# A minibinder at work on a C6 domain

## The starting design and its footprint

We begin with a minibinder of 90 residues, sitting against its target, a C6 domain-containing protein from Mesorhabditis belari.

Here is the target: MAVAVETTAPCAQCSLDLPTVLTQLDSSYFVPFDNDNVIGYDVDGCAVRNLTCTSNRPNKIRPMIEFNNGTLGTLPGNLTTVTIQLVCNESGSWKMTLFGFTNQIDILSCFGDFSSIFP

And here is the starting design: DITRELLKEFKTKNDEGDLIEIKLYLLIREKTGKIMFEVEVIINGKSLKKIYAANEEAGLELLEEVKEVVEELPTIEDLFEFFGAPPFNN

Every structure we discuss, and every effect of a mutation, comes from computation rather than measurement.

In the middle of the interface, the binder's fourth strand runs alongside a target strand. Binder K50 and Y52 make backbone hydrogen bonds with target T74, binder I51 rests against target M64, T74 and P76, and binder K49 forms a salt bridge with target E66.

Around this strand, binder R29, M36 and A54 meet the target stretch from F99 to F101. The binder's first helix puts L62 against target P76 and offers E61 and E65 to target R62. Its second helix brings E81 to target S28 and Y29, and F82 to a cluster of hydrophobic side chains.

Each variant makes one mutation in the running best, which for now is the starting design.

## The binder's helices

We start with E81->P, in the second helix. In terms of predicted binding, this is a large step backward from the running best. The glutamate hydrogen-bonds to target S28 and lies against Y29, whereas with proline the binder cannot be placed reliably, so we have no new contacts to read. Proline cannot make that side-chain hydrogen bond, and it may also distort the helix. We keep E81.

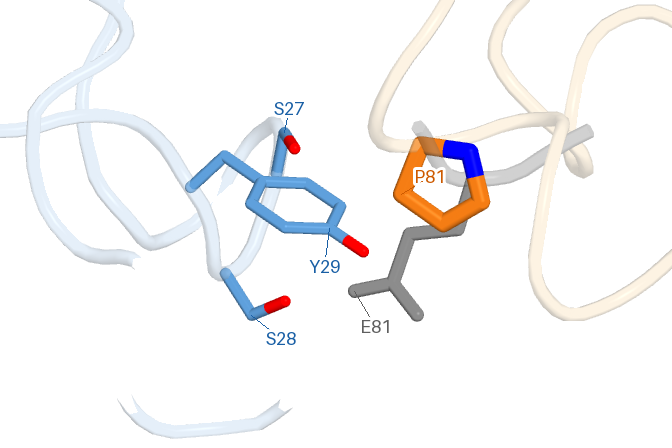
E81->P beside target S27, S28 and Y29, with the old side chain in gray, the new one in orange and the target's residues in blue. The close-ups each come from a single predicted structure, whose polar contacts are dashed; the text counts only contacts that most of the models share.

Next is A58->L, in the first helix. What this mutation is predicted to do to binding is strengthen it greatly. Alanine has no consistent contact with the target, and leucine only grazes target R62 and P76. Elsewhere, binder I2, L27 and R29 come to rest on target F99, while binder I51 loses target T74, and binder E65 loses target I61 and its hydrogen bond to the R62 backbone.

So light a touch hardly explains so large a gain, though perhaps the bigger side chain helps the whole binder seat differently. This variant becomes the running best.

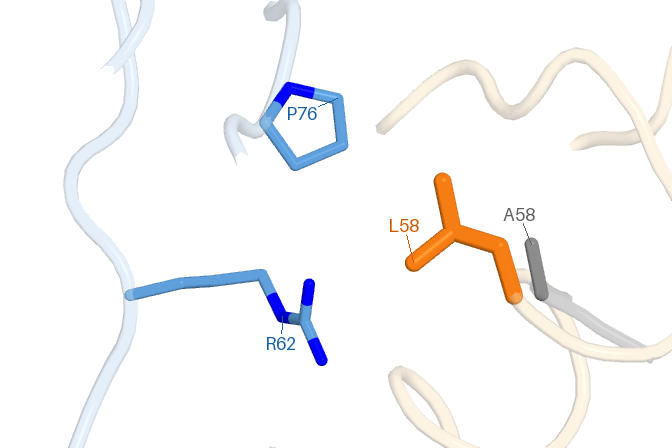
A58->L with target R62 and P76.

Back in the second helix, we try F82->L. For this binder, the mutation is expected to hinder binding severely. The phenylalanine ring reaches target Y29, I61, M64, F114 and I117, and leucine retains only Y29. Being hydrophobic is apparently not enough here: it seems to take a broad ring to span this patch. F82 stays.

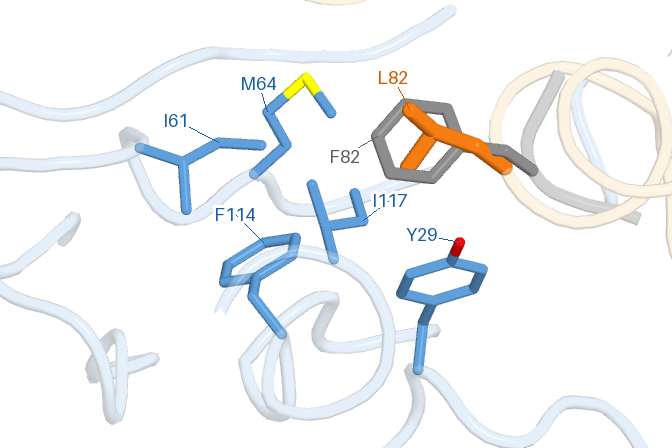
F82->L among target Y29, I61, M64, F114 and I117.

Next door comes E81->Y. In terms of modelled binding, it is a step backward from the running best. Tyrosine still lies against target Y29, but its hydrogen bond goes to the backbone of S28. Binder E72 also picks up target F118. The likely reading is that these contacts do not replace the particular bond glutamate makes with the serine, and we leave this mutation behind.

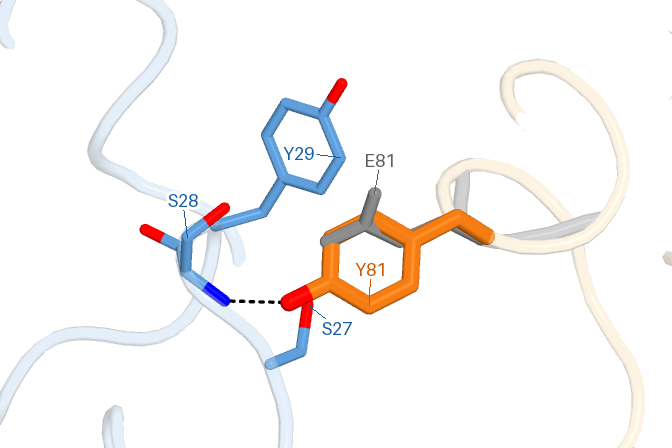
E81->Y next to target S27, S28 and Y29.

What about E81->V? What it does to computed binding is weaken it. Valine keeps the contact with target Y29, and binder E72 again gains target F118, but the hydrogen bond to S28 is gone. Taken together, proline, tyrosine and valine suggest that the carboxylate matters here, although glutamate's greater ease in a helix could contribute too. The running best still carries only A58->L.

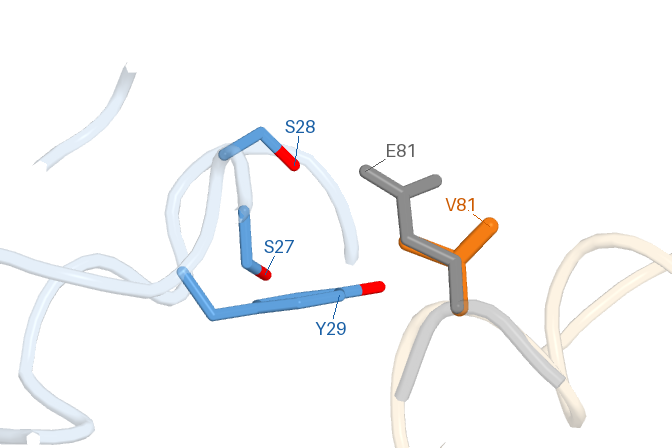
E81->V next to target S27, S28 and Y29.

## The central strands and the helix beside them

On the binder's third strand we make M36->F. For this binder, the mutation is predicted to help binding. In the running best, methionine touches target L98 and F99, while phenylalanine meets F99 and F101. The neighbors rearrange as well: binder Y52 gains target F99, and binder I2, L27 and R29 give it up.

A rigid aromatic ring plausibly fits against the target's phenylalanines better than a flexible methionine does. We carry M36->F forward alongside A58->L.

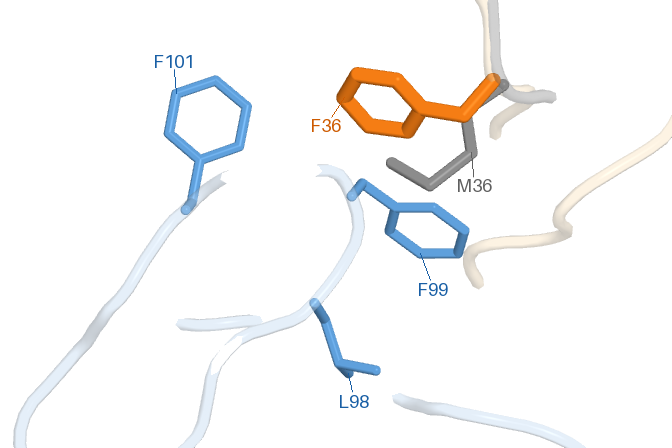
M36->F with target L98, F99 and F101.

On the fourth strand, we try K50->G. In terms of predicted binding, this is a step back from the running best. Lysine and glycine make the same backbone hydrogen bond with target T74, so the contacts do not explain the loss. Glycine is flexible and generally a poor strand former, and it may loosen the strand that has to pair with the target. We keep K50.

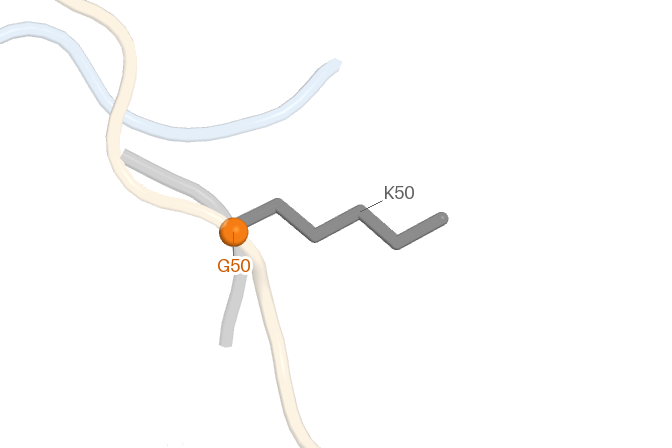
K50->G, with no target residue near enough to be drawn.

Now L62->W, in the first helix. What this is expected to do to binding is weaken it sharply. Leucine rests on target P76, and tryptophan reaches both P76 and M64. Binder E65 regains its hydrogen bond to the backbone of target R62, but binder I51 loses its hold on M64.

The bulky ring may be crowding the central strand away from its partner. Notice that a side chain can touch more of the target while the design fares worse. The running best is unchanged.

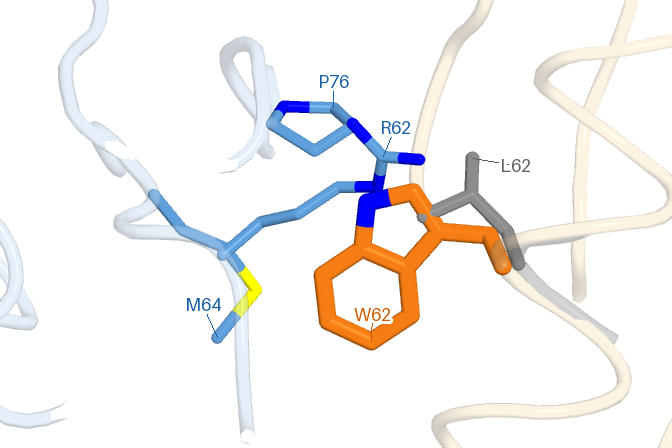
Binder L62->W with target R62, M64 and P76.

At the same position, we try L62->V. For this binder, the mutation helps modelled binding. Valine touches target P76 just as leucine does, and the gains appear around it. Binder I51 recovers target T74, binder L58 settles onto P76, and binder E65 hydrogen-bonds to the backbone of target R62.

That last bond also appears with tryptophan, so it is unlikely to be the whole story. Both results fit the idea that space is tight here, and that a smaller side chain lets its neighbors close in. L62->V joins the running best.

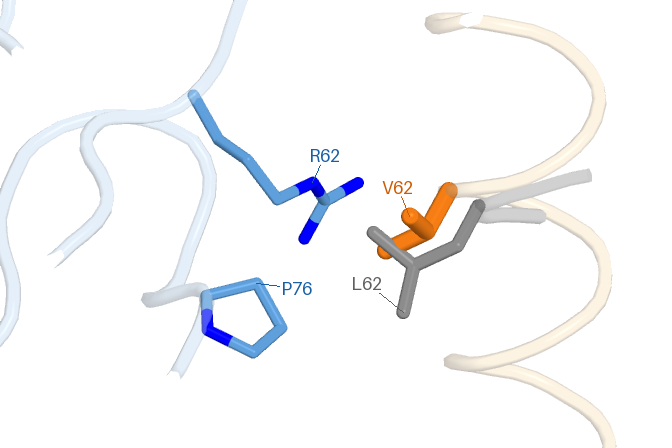
Binder L62->V with target R62 and P76.

We return to the fourth strand for Y52->H. In terms of computed binding, it is a major step backward from the running best. Tyrosine lies over target G73 and against F99, while its backbone pairs with T74. The histidine variant yields no trustworthy arrangement of the complex, so we cannot say which contacts survive. A smaller, more polar ring may fail to bridge the target's strand and its aromatic loop. Y52 stays.

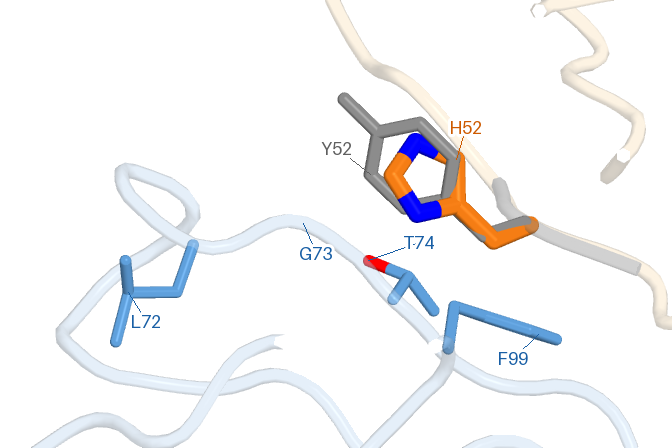
Y52->H, with the variant laid onto the earlier design's pose, beside target L72, G73, T74 and F99.

## The flanking strands and loops

On the second strand we make R29->N. What this does to predicted binding is leave it about as it is. Arginine hydrogen-bonds to the backbone of target G100 and leans on F101. Asparagine keeps F101 and bonds to the backbone of F99 instead. One polar contact with this loop seems to serve about as well as the other, and the running best retains R29.

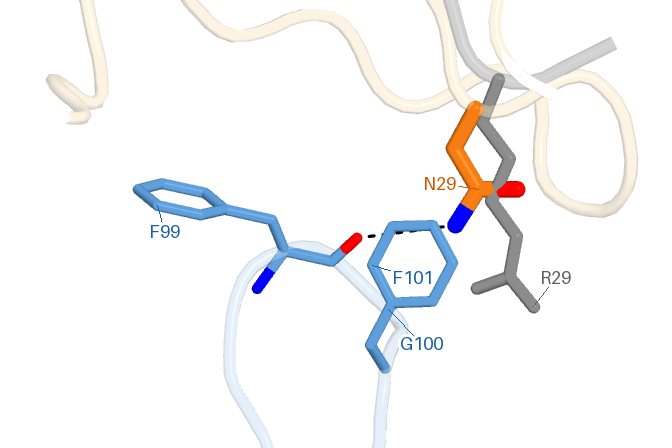
R29->N with target F99, G100 and F101.

In the loop near the binder's C terminus, we try P87->L. For this binder, the mutation is predicted to be binding-neutral. Neither residue stays in contact with the target. Elsewhere, binder E68 loses a salt bridge with target K60 and a contact with F118, which suggests that those interactions carry little weight. We keep P87.

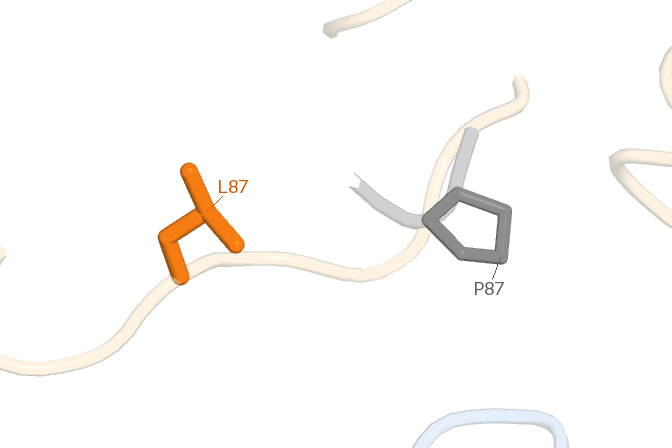
P87->L, with the old binder laid onto the new pose and no target residue close enough to draw.

On the first strand comes T3->S. In terms of expected binding, it is neither a gain nor a loss relative to the running best. Threonine has no lasting contact with the target, and nor does serine. The salt bridge between binder E68 and target K60 disappears here too, at no apparent cost. T3 remains.

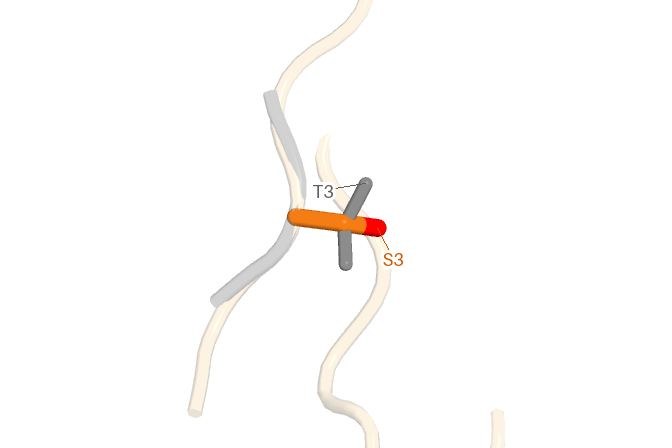
T3->S, with no target residue within drawing range.

Now L26->K, on the second strand. What the mutation does to modelled binding is leave it essentially unchanged. Trading a hydrophobic side chain for a charged one is a big chemical change, but neither engages the target consistently, which is probably why it matters so little. We keep L26.

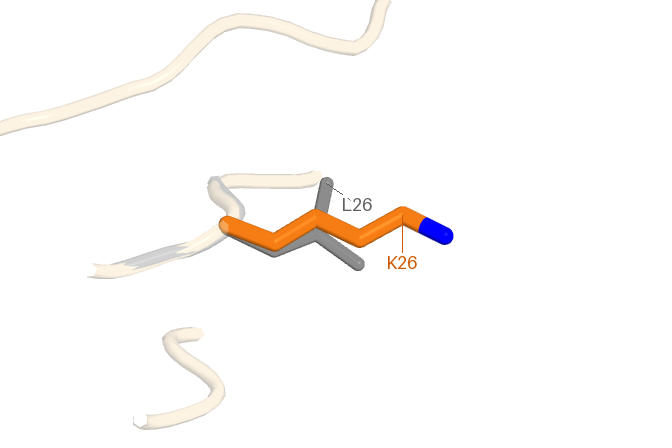
L26->K, with no target residue near enough to appear.

In a binder loop, we reverse a charge with D15->K. For this binder, the change is computed to be neutral for binding. Neither aspartate nor lysine finds a regular partner on the target, and binder E68 again lets go of target K60. The sign of the charge here seems unimportant, and D15 stays.

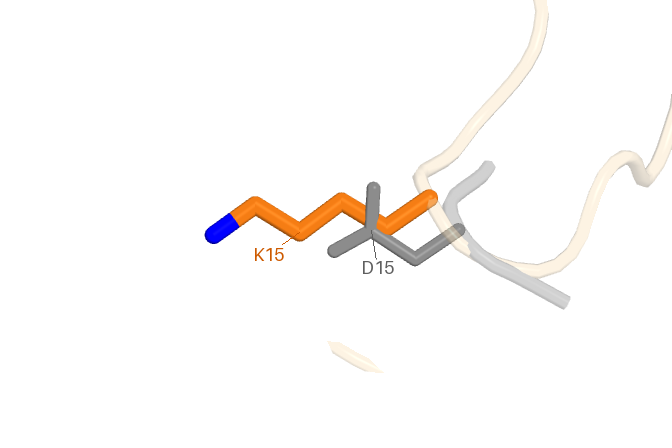
D15->K, with no target residue close enough to show.

At the N terminus, we try D1->M. In terms of predicted binding, it comes out about level with the running best. The residue forms no stable contact with the target before or after, so methionine presumably has no target surface to bury itself against. We do not carry it forward.

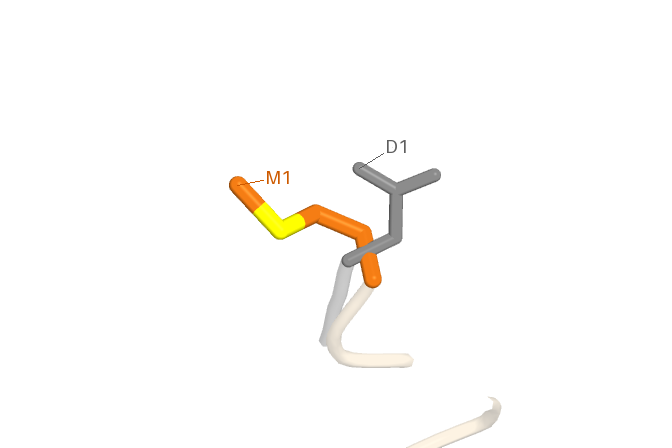
D1->M, with no target residue near enough to be included.

## The whole interface

The best design overall combines A58->L, M36->F and L62->V. It is predicted to bind far better than the starting design, and its interface is modelled with confidence.

Here is its sequence: DITRELLKEFKTKNDEGDLIEIKLYLLIREKTGKIFFEVEVIINGKSLKKIYAANEELGLEVLEEVKEVVEELPTIEDLFEFFGAPPFNN

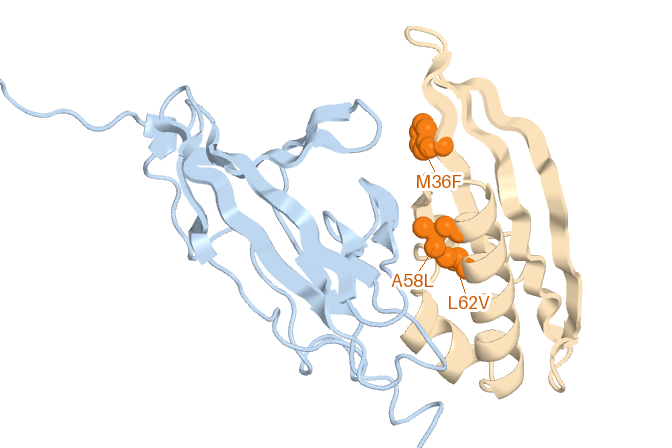
The whole final complex, with the target in pale blue, the binder in pale orange and the side chains that differ from the start as orange spheres.

So what does this target want from a binder? The predictions favor a well-formed strand paired with target T74, with a hydrophobic I51 in its middle and aromatic anchors around it. Those anchors are tyrosine at binder position 52, reaching target G73 and F99; phenylalanine at 36, against target F99 and F101; and phenylalanine at 82, across target Y29, M64, F114 and I117.

Near target P76, they favor carefully sized hydrophobic side chains, with leucine at binder position 58 and the smaller valine at 62. They also prefer glutamate at 81, hydrogen-bonded to target S28, and accept either arginine or asparagine at 29. The salt bridges from binder K49 to target E66, and from binder E61 and E65 to target R62, are present in the best design, though no variant tests them directly.

The predictions argue against swapping the rings at binder positions 52 and 82 for smaller side chains, against glycine at 50, against a bulky ring at 62, and against proline, tyrosine or valine at 81. They are indifferent to the mutations tried at 1, 3, 15, 26 and 87, where neither the old side chain nor the new one keeps hold of the target.